The target is DNA repair protein RadC, or possibly one domain of it.

Target sequence: MKIYKTTIPEIKLKKLKTNFNKAKVSSSISASKYARQFYHDDLTIYESFFMILLNNANNTIGYVKISQGGITGTLVDTRIIAKYVIDSLATAVILVHNHPSGTLKPSRADKGITDKIKRTLNIFDCKVLDHIILTETGYYSFADNLII

Starting binder: SEEEIQSAAQKEQERTGLYEKVANGELPTAADLRQLGENLIAADPERAPQYKKRIARMMKKLKEMAERRGIDLSQ

A model of the two together, with the target as the first chain:
């Protein structure tokens, strides 16, 4: 049995504190180093998808964990991505996920979801600057490889 | 190694502003990629074949990006 309330909630933005430093992201190298902070010792165990939120000077203003357990569409929801961009007023993002297997190349699914996110965020005047794939010892940048 | 080739190319793309250009949605020119290759070879001539192979692969990707966007690469 559902219980209906006669009032509505106020919806607010909420930012959580971290000890991560603010940084200017000027390269794939700096982006990959910054993003490694989001992982504890699970980079080789789970696929986790994060988004770095940037202002118009490409300084970090936040990050979000979008999903854990893969990016093949079932766990990456473009509505949630848009919500975080709108709520944070980010003007640019960098997408980040990892390949626990160590494979340093994007899958077809990685390319597909990147394109979908780019189209979605373009409506909100937010650029996807890059998509970084992390492995234990290395990284792959879509921008460096001209597939962004 | 391939990792060393990738690292050198990425550093040069950062140094010359090519990374930022691409990240902000601007297509590199064929001249940009030729200059990248020339710079990498000048700094490390012993690996010239590997740099040329990487530049050729990047030229192919540039052509694909331009076709997808309907952009003429006649420069």
């Amino acid at each position: 049995m559902k219980i209906y309330k006669t009032t509505i909630p106020e919806i607010k933005l909420k930012k959580l504190k971290t000890n991560f430093n603010k940084a200017k992201v000027s390269s794939s190298i700096s982006a990959s180093k910054y993003a490694r902070q989001f992982y504890h010792d699970d980079l080789t165990i789970y696929e986790s998808f994060f988004m770095i939120l940037l202002n118009n000077a490409n300084n970090t203003i936040g990050y979000v964990k979008i999903s854990q357990g893969g990016i093949t569409g079932t766990l990456v929801d473009t509505r949630i991505i848009a919500k975080y961009v709108i709520d944070s007023l980010a003007t640019a993002v960098i997408l980040v996920h990892n390949h626990p297997s160590g494979t340093l190349k994007p899958s077809r699914a990685d390319k597909g979801i990147t394109d979908k996110i780019k189209r979605t965020l373009n409506i909100f005047d937010c650029k996807v600057l890059d998509h970084i794939i992390l492995t234990e010892t290395g990284y792959y940048s879509f921008a460096d490889n001209l597939i962004i | 190694s391939e990792e060393e080739i990738q690292s050198a190319a990425q550093k040069e793309q950062e140094r010359t502003g090519l990374y930022e250009k691409v990240a902000n949605g601007e297509l590199p020119t064929a001249a940009d990629l030729r200059q990248l290759g020339e710079n990498l070879i000048a700094a490390d001539p012993e690996r010239a074949p590997q740099y040329k192979k990487r530049i050729a692969r990047m030229m192919k990707k540039l052509k694909e990006m331009a076709e997808r966007r309907g952009i003429d690469l006649s420069q």

All structures and binding changes here are computer predictions, not measurements.

The first step puts glutamine in place of the binder's Tyr19 and histidine in place of Met65. Tyr19 lies against the target's Ser26–Ser28, Asp130, Ala143 and Asp144, hydrogen bonding to Asp130, while Met65 grazes Leu146 and Ile148. Predicted affinity is far lower, with no reliable pose. Losing the broad aromatic ring is a plausible cause.

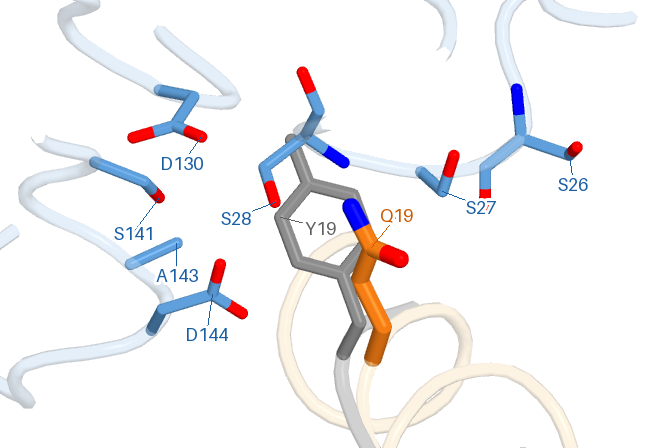
Glutamine in place of Tyr19, overlaid on the earlier pose near target Ser26–Ser28 and Asp130, with old side chains gray, new ones orange and target residues blue. These views use one predicted model apiece and draw its polar contacts as dashes; the text counts only contacts that most of the models share.

Next come lysine in place of Pro28, arginine in place of Lys61 and alanine in place of Met65, all residues that meet the target's Leu146–Ile148. The calculation strongly disfavors this variant and cannot place it with confidence. Added charge and lost bulk may suit that hydrophobic stretch poorly.

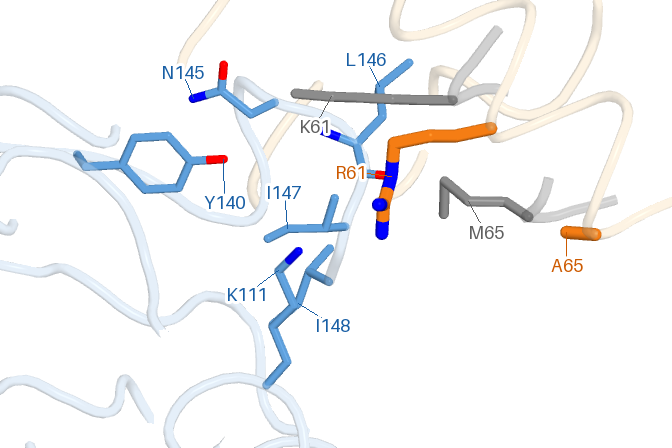
Arginine in place of Lys61 and alanine in place of Met65, overlaid on the earlier pose near target Leu146–Ile148.

Lysine in place of Gln10, on helix 1, is paired with tryptophan in place of Tyr19, on helix 2. Gln10 hydrogen bonds to the target's Tyr139 and Asp144, and Tyr19 to Asp130. The modelled interaction gets stronger, and this becomes the reference. In a shifted pose, Lys10 touches the target's Ile29 and bonds to the Tyr139 backbone, while Trp19 covers Ser26–Ser28. The indole probably fits because it offers a wide face and can still donate a hydrogen bond to Asp130, though either substitution could explain the gain.

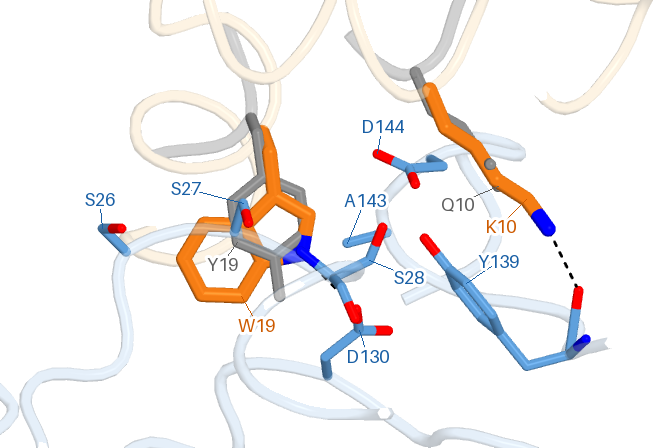
Tryptophan in place of Tyr19 and lysine in place of Gln10, with target Ser26–Ser28, Asp130 and Tyr139.

The following step tries methionine in place of Glu14, which hydrogen bonds to the target's Ser27. It adds alanine in place of Met58 and phenylalanine in place of Leu62, helix 4 residues that respectively press on and brush the target's Leu146. These are predicted to weaken binding greatly, leaving the pose uncertain. The lost hydrogen bond or the reshaped hydrophobic surface could be responsible.

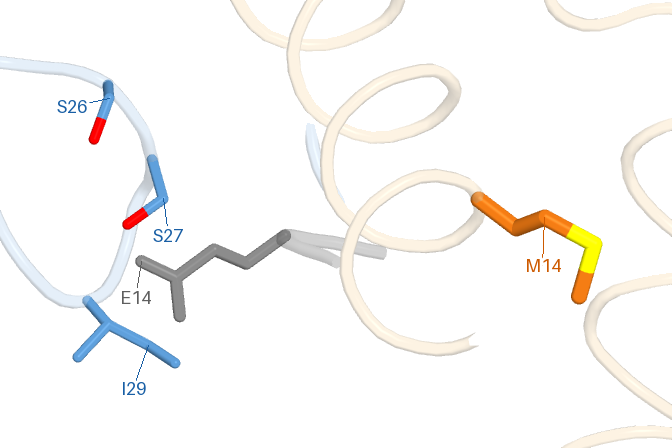
Methionine in place of Glu14, overlaid on the earlier pose near target Ser26, Ser27 and Ile29.

Glutamate in place of Lys10 and arginine in place of Trp19 alter the residues facing the target's Ile29 and Tyr139, and its Ser26–Ser28 and Asp130. Predicted affinity is much lower. The binder docks differently, with Glu10 at the target's Tyr140 and Asn145 and Arg19 at Asp144. Arginine does not pair with Asp130, suggesting that opposite charge is no substitute for a ring.

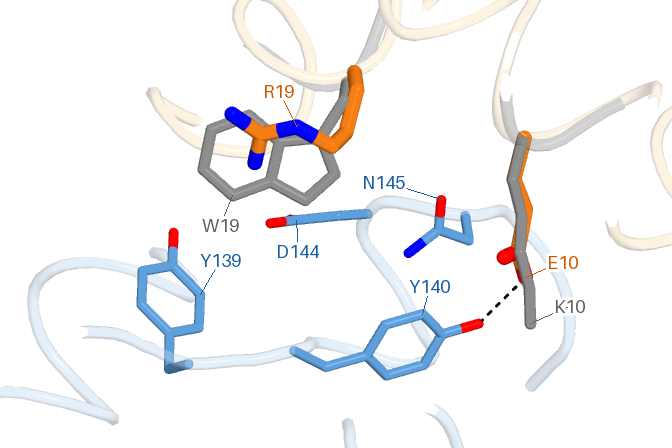
Arginine in place of Trp19 and glutamate in place of Lys10, with the old binder overlaid on the new pose near target Tyr139, Tyr140, Asp144 and Asn145.

Tyrosine in place of Lys10 comes with leucine in place of Glu20 and glycine in place of Arg54. Lys10 contacts the target's Ile29 and Tyr139, Glu20 has no consistent partner, and Arg54 skims Asn145. The calculation favors this combination, making it the new reference. Tyr10 rests on the target's Tyr139, Ser141 and Asp144 and hydrogen bonds to Asn145 and the Ser141 backbone. The binder's Lys11 and Trp19 gain contacts with Ile29 and Asp144 respectively, although its Asn24 loses a backbone bond to Lys127. Since Leu20 and Gly54 make little or no contact, tyrosine's ring and hydroxyl are the likeliest, but unproven, source of the gain.

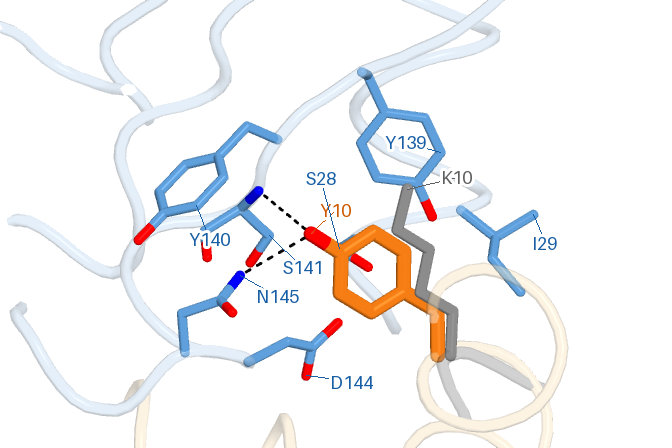
Tyrosine in place of Lys10, with target Tyr139, Ser141, Asp144 and Asn145.

Phenylalanine in place of Tyr10 removes the hydroxyl near the target's Ser141 and Asn145, and aspartate in place of Gln13 changes a residue bonded to the Asp144 backbone. The modelled interaction gets far weaker, with no dependable pose. Lost hydrogen bonds and repulsion from the target's Asp144 may both contribute.

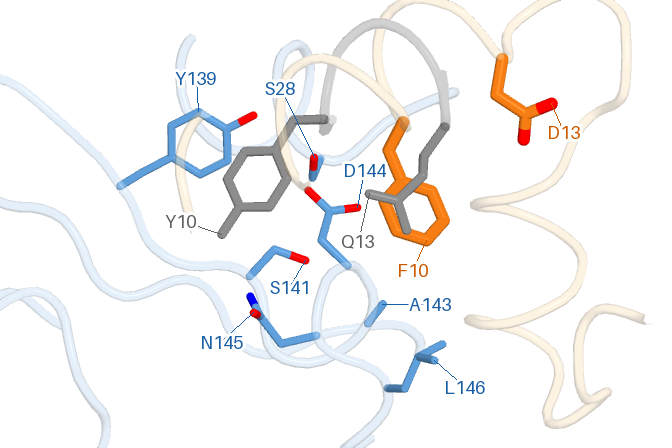
Phenylalanine in place of Tyr10 and aspartate in place of Gln13, with target Ser141, Asp144 and Asn145.

Another step uses leucine in place of Lys11, which touches the target's Ile29, and isoleucine in place of Met65, now resting on Leu146. Predicted affinity is lower. Leu11 keeps its contact, but Ile65 hardly reaches the target's Leu146, perhaps because it is shorter and less flexible than methionine.

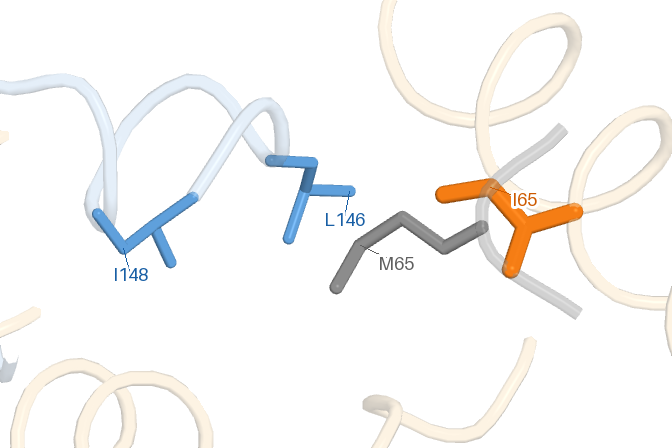
Isoleucine in place of Met65, with target Leu146 and Ile148.

Helix 1 then receives tryptophan in place of Gln6, isoleucine in place of Tyr10 and asparagine in place of Gln13. Gln6 only brushes the target around Tyr139, whereas the other two hydrogen bond to its Ser141, Asn145 and Asp144. This set is heavily disfavored by the calculation, and its placement is unresolved. Isoleucine's side chain cannot hydrogen bond, and asparagine may fall short.

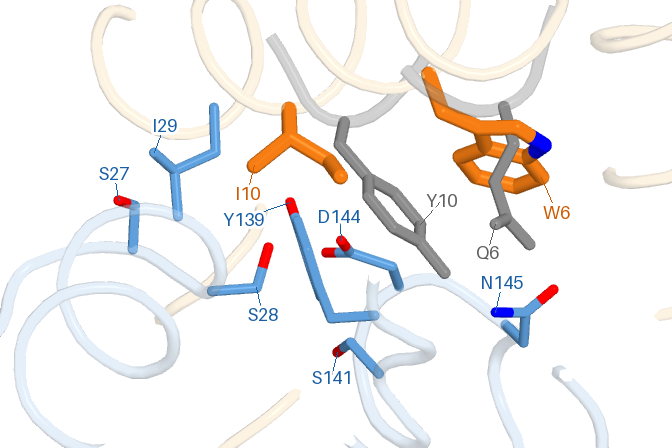
Isoleucine in place of Tyr10 and tryptophan in place of Gln6, with target Tyr139, Ser141 and Asn145.

Serine in place of Gln13, lysine in place of Val22 and valine in place of Lys61 change residues that meet the target's Asp144, Ala143 and Leu146, and Leu146 and Ile147, respectively. The modelled interaction weakens sharply, and no convincing pose emerges. One possible cause is lysine's charge beside the target's nonpolar Ala143 and Leu146.

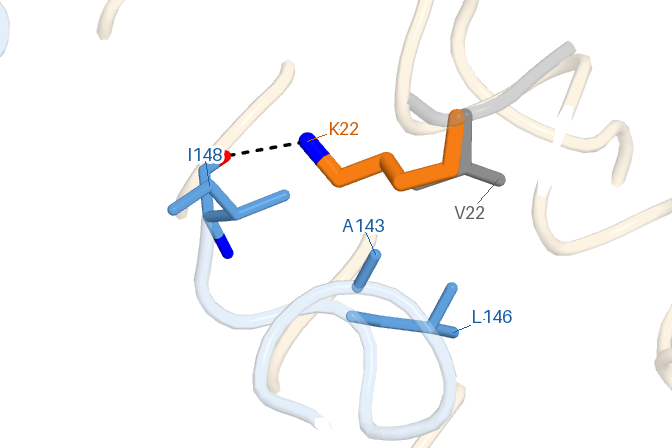
Lysine in place of Val22, with target Ala143, Leu146 and Ile148.

Methionine in place of Glu3, which touches the target's Leu104, accompanies glutamine in place of Trp19, which spans Ser26–Ser28, Leu129, Asp130 and Asp144. Together they are predicted to weaken binding severely, and the docking is uncertain. As in the first step, glutamine probably covers too little of this patch.

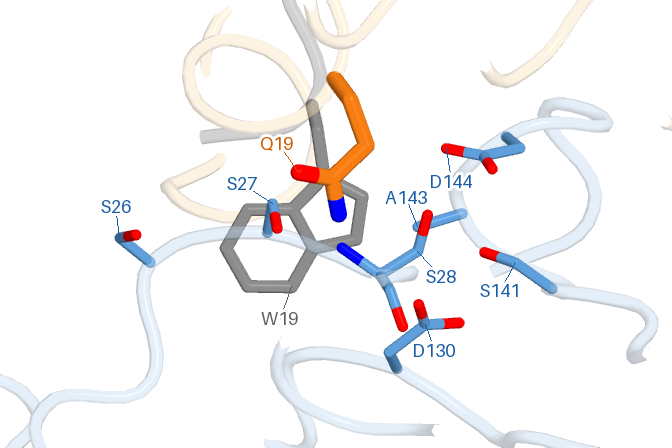
Glutamine in place of Trp19, with target Ser26–Ser28, Asp130 and Asp144.

The next substitutions are valine in place of Leu20, tyrosine in place of Arg68 and histidine in place of Arg69. Leu20 and Arg69 graze the target's Asn58 and Ile148 respectively, and Arg68 has no regular contact. Predicted affinity is far lower. Val20 skims the target's Ser26, the other two make no lasting contact, and the binder's Leu33 leaves Leu146. These small changes do not readily explain so large a drop.

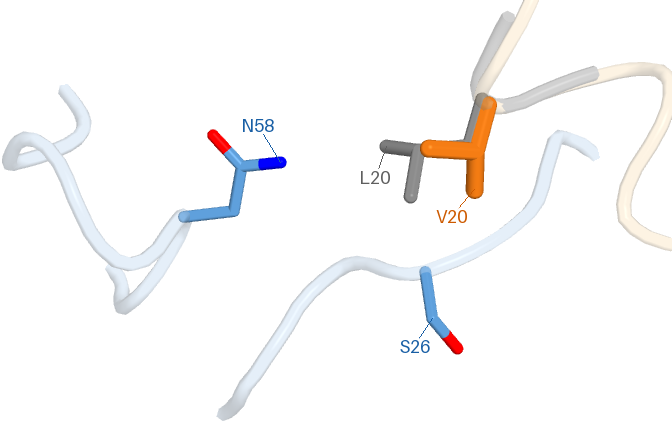
Valine in place of Leu20, with target Ser26 and Asn58.

Leucine in place of Tyr10, the partner of the target's Ser141 and Asn145, joins glutamate in place of Asn24, which lightly touches Lys127 and Leu129. The calculation strongly disfavors the pair. Glu24 bonds to the target's Asn58, but Leu10 touches Tyr139 and Asp144 without hydrogen bonding, and the binder's Lys11 and Trp19 lose contacts. Tyrosine may therefore help seat its neighbors.

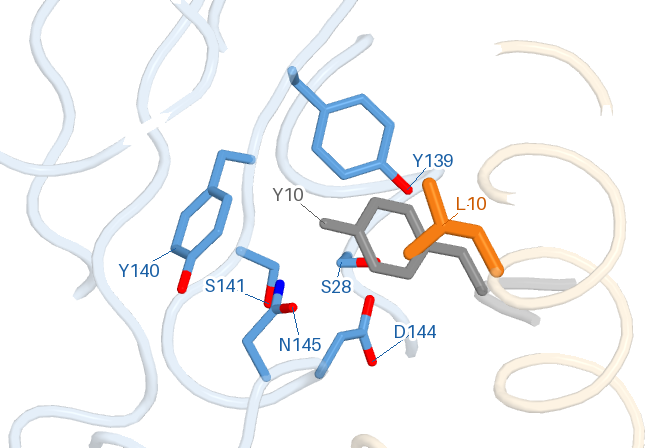
Leucine in place of Tyr10, with target Tyr139, Ser141, Asp144 and Asn145.

Asparagine in place of Tyr10, leucine in place of Gln13 and asparagine in place of Glu14 alter helix 1's hydrogen bonds to the target's Ser141, Asn145, Asp144 and Ser27. The modelled interaction gets much weaker. Asn10 bonds to the target's Tyr139 and Asn14 to Ser28, while Leu13 merely touches Asp144 and the binder's Trp19 loses Leu129 and Asp144. The new bonds apparently cannot make up for the lost ones and the missing ring.

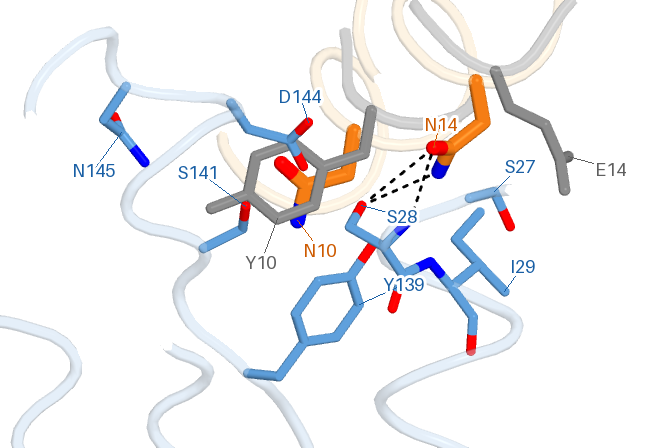
Asparagine in place of both Tyr10 and Glu14, with target Ser27, Ser28 and Tyr139.

Leucine in place of Gln13, at the target's Asp144, is also tried with methionine in place of Ala23, which sits against Leu129. Predicted affinity is much lower, and the binder has no well-defined position. Leucine's side chain cannot bond to the target backbone, and methionine may crowd a site that accommodates alanine.

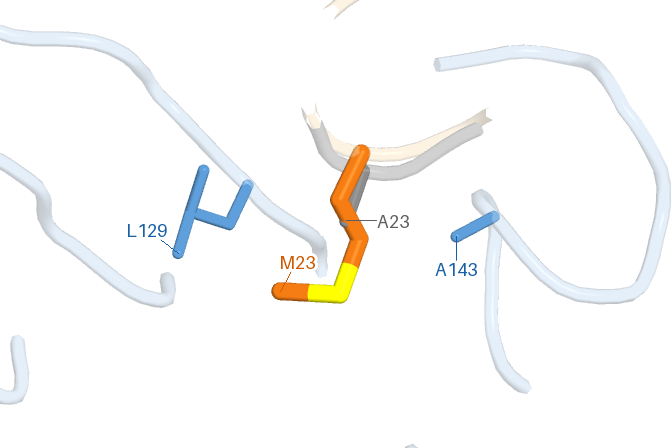
Methionine in place of Ala23, with target Leu129 and Ala143.

Alanine in place of Pro28 and arginine in place of Lys61 affect contacts with the target's Leu146 and Ile147, while tyrosine in place of Arg68 changes a residue with no stable partner. The variant is predicted to weaken binding greatly and lacks a trustworthy pose. Losing proline may loosen the binder's loop, although Arg61 and Tyr68 also appear in earlier disfavored variants.

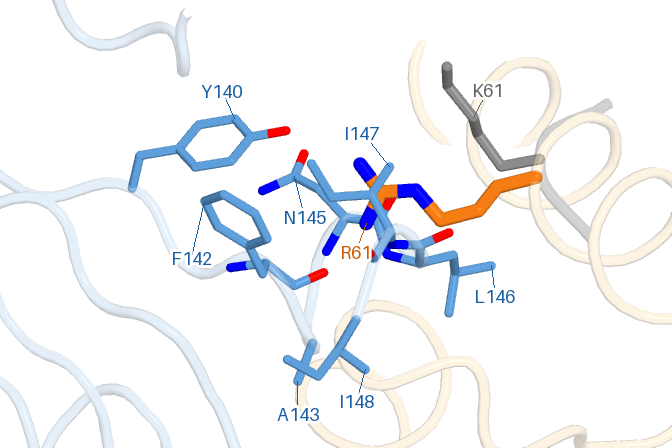
Arginine in place of Lys61, overlaid on the earlier pose near target Asn145–Ile148.

The best design overall is the reference carrying Tyr10, Trp19, Leu20 and Gly54. Its predicted affinity is far higher than the starting binder's, and its interface is modelled with confidence.

Final binder: SEEEIQSAAYKEQERTGLWLKVANGELPTAADLRQLGENLIAADPERAPQYKKGIARMMKKLKEMAERRGIDLSQ

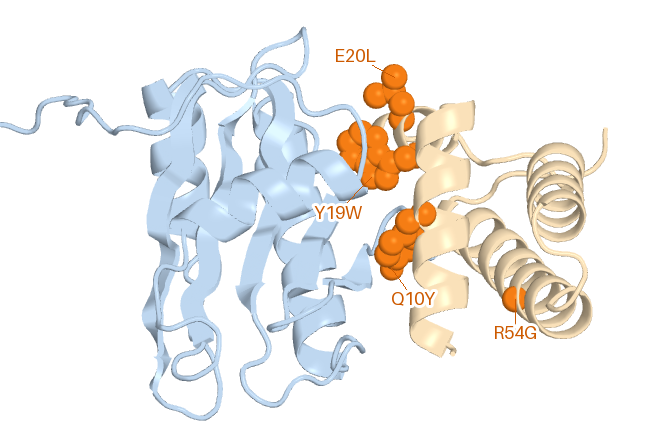
The whole final complex, with the target pale blue, the binder pale orange and side chains that differ from the start as orange spheres.

Against this target, the predictions favor two aromatic residues that also hydrogen bond: tyrosine at binder position 10, facing the target's Tyr139, Ser141 and Asn145, and tryptophan at 19, spanning Ser26–Ser28 and Asp130. Between them, the binder's Gln13 and Glu14 provide polar partners for the target's Asp144 backbone and Ser27. The target's Leu146 is best covered by the binder's nonpolar Val22, Pro28, Leu33, Met58 and Met65, with Lys61 reaching Ile147 and a small Ala23 against Leu129. The calculation disfavors variants that remove either ring, replace Gln13, or add charge or trim side chains around the target's Leu146. Every step combines substitutions, so these preferences for individual positions remain inferences.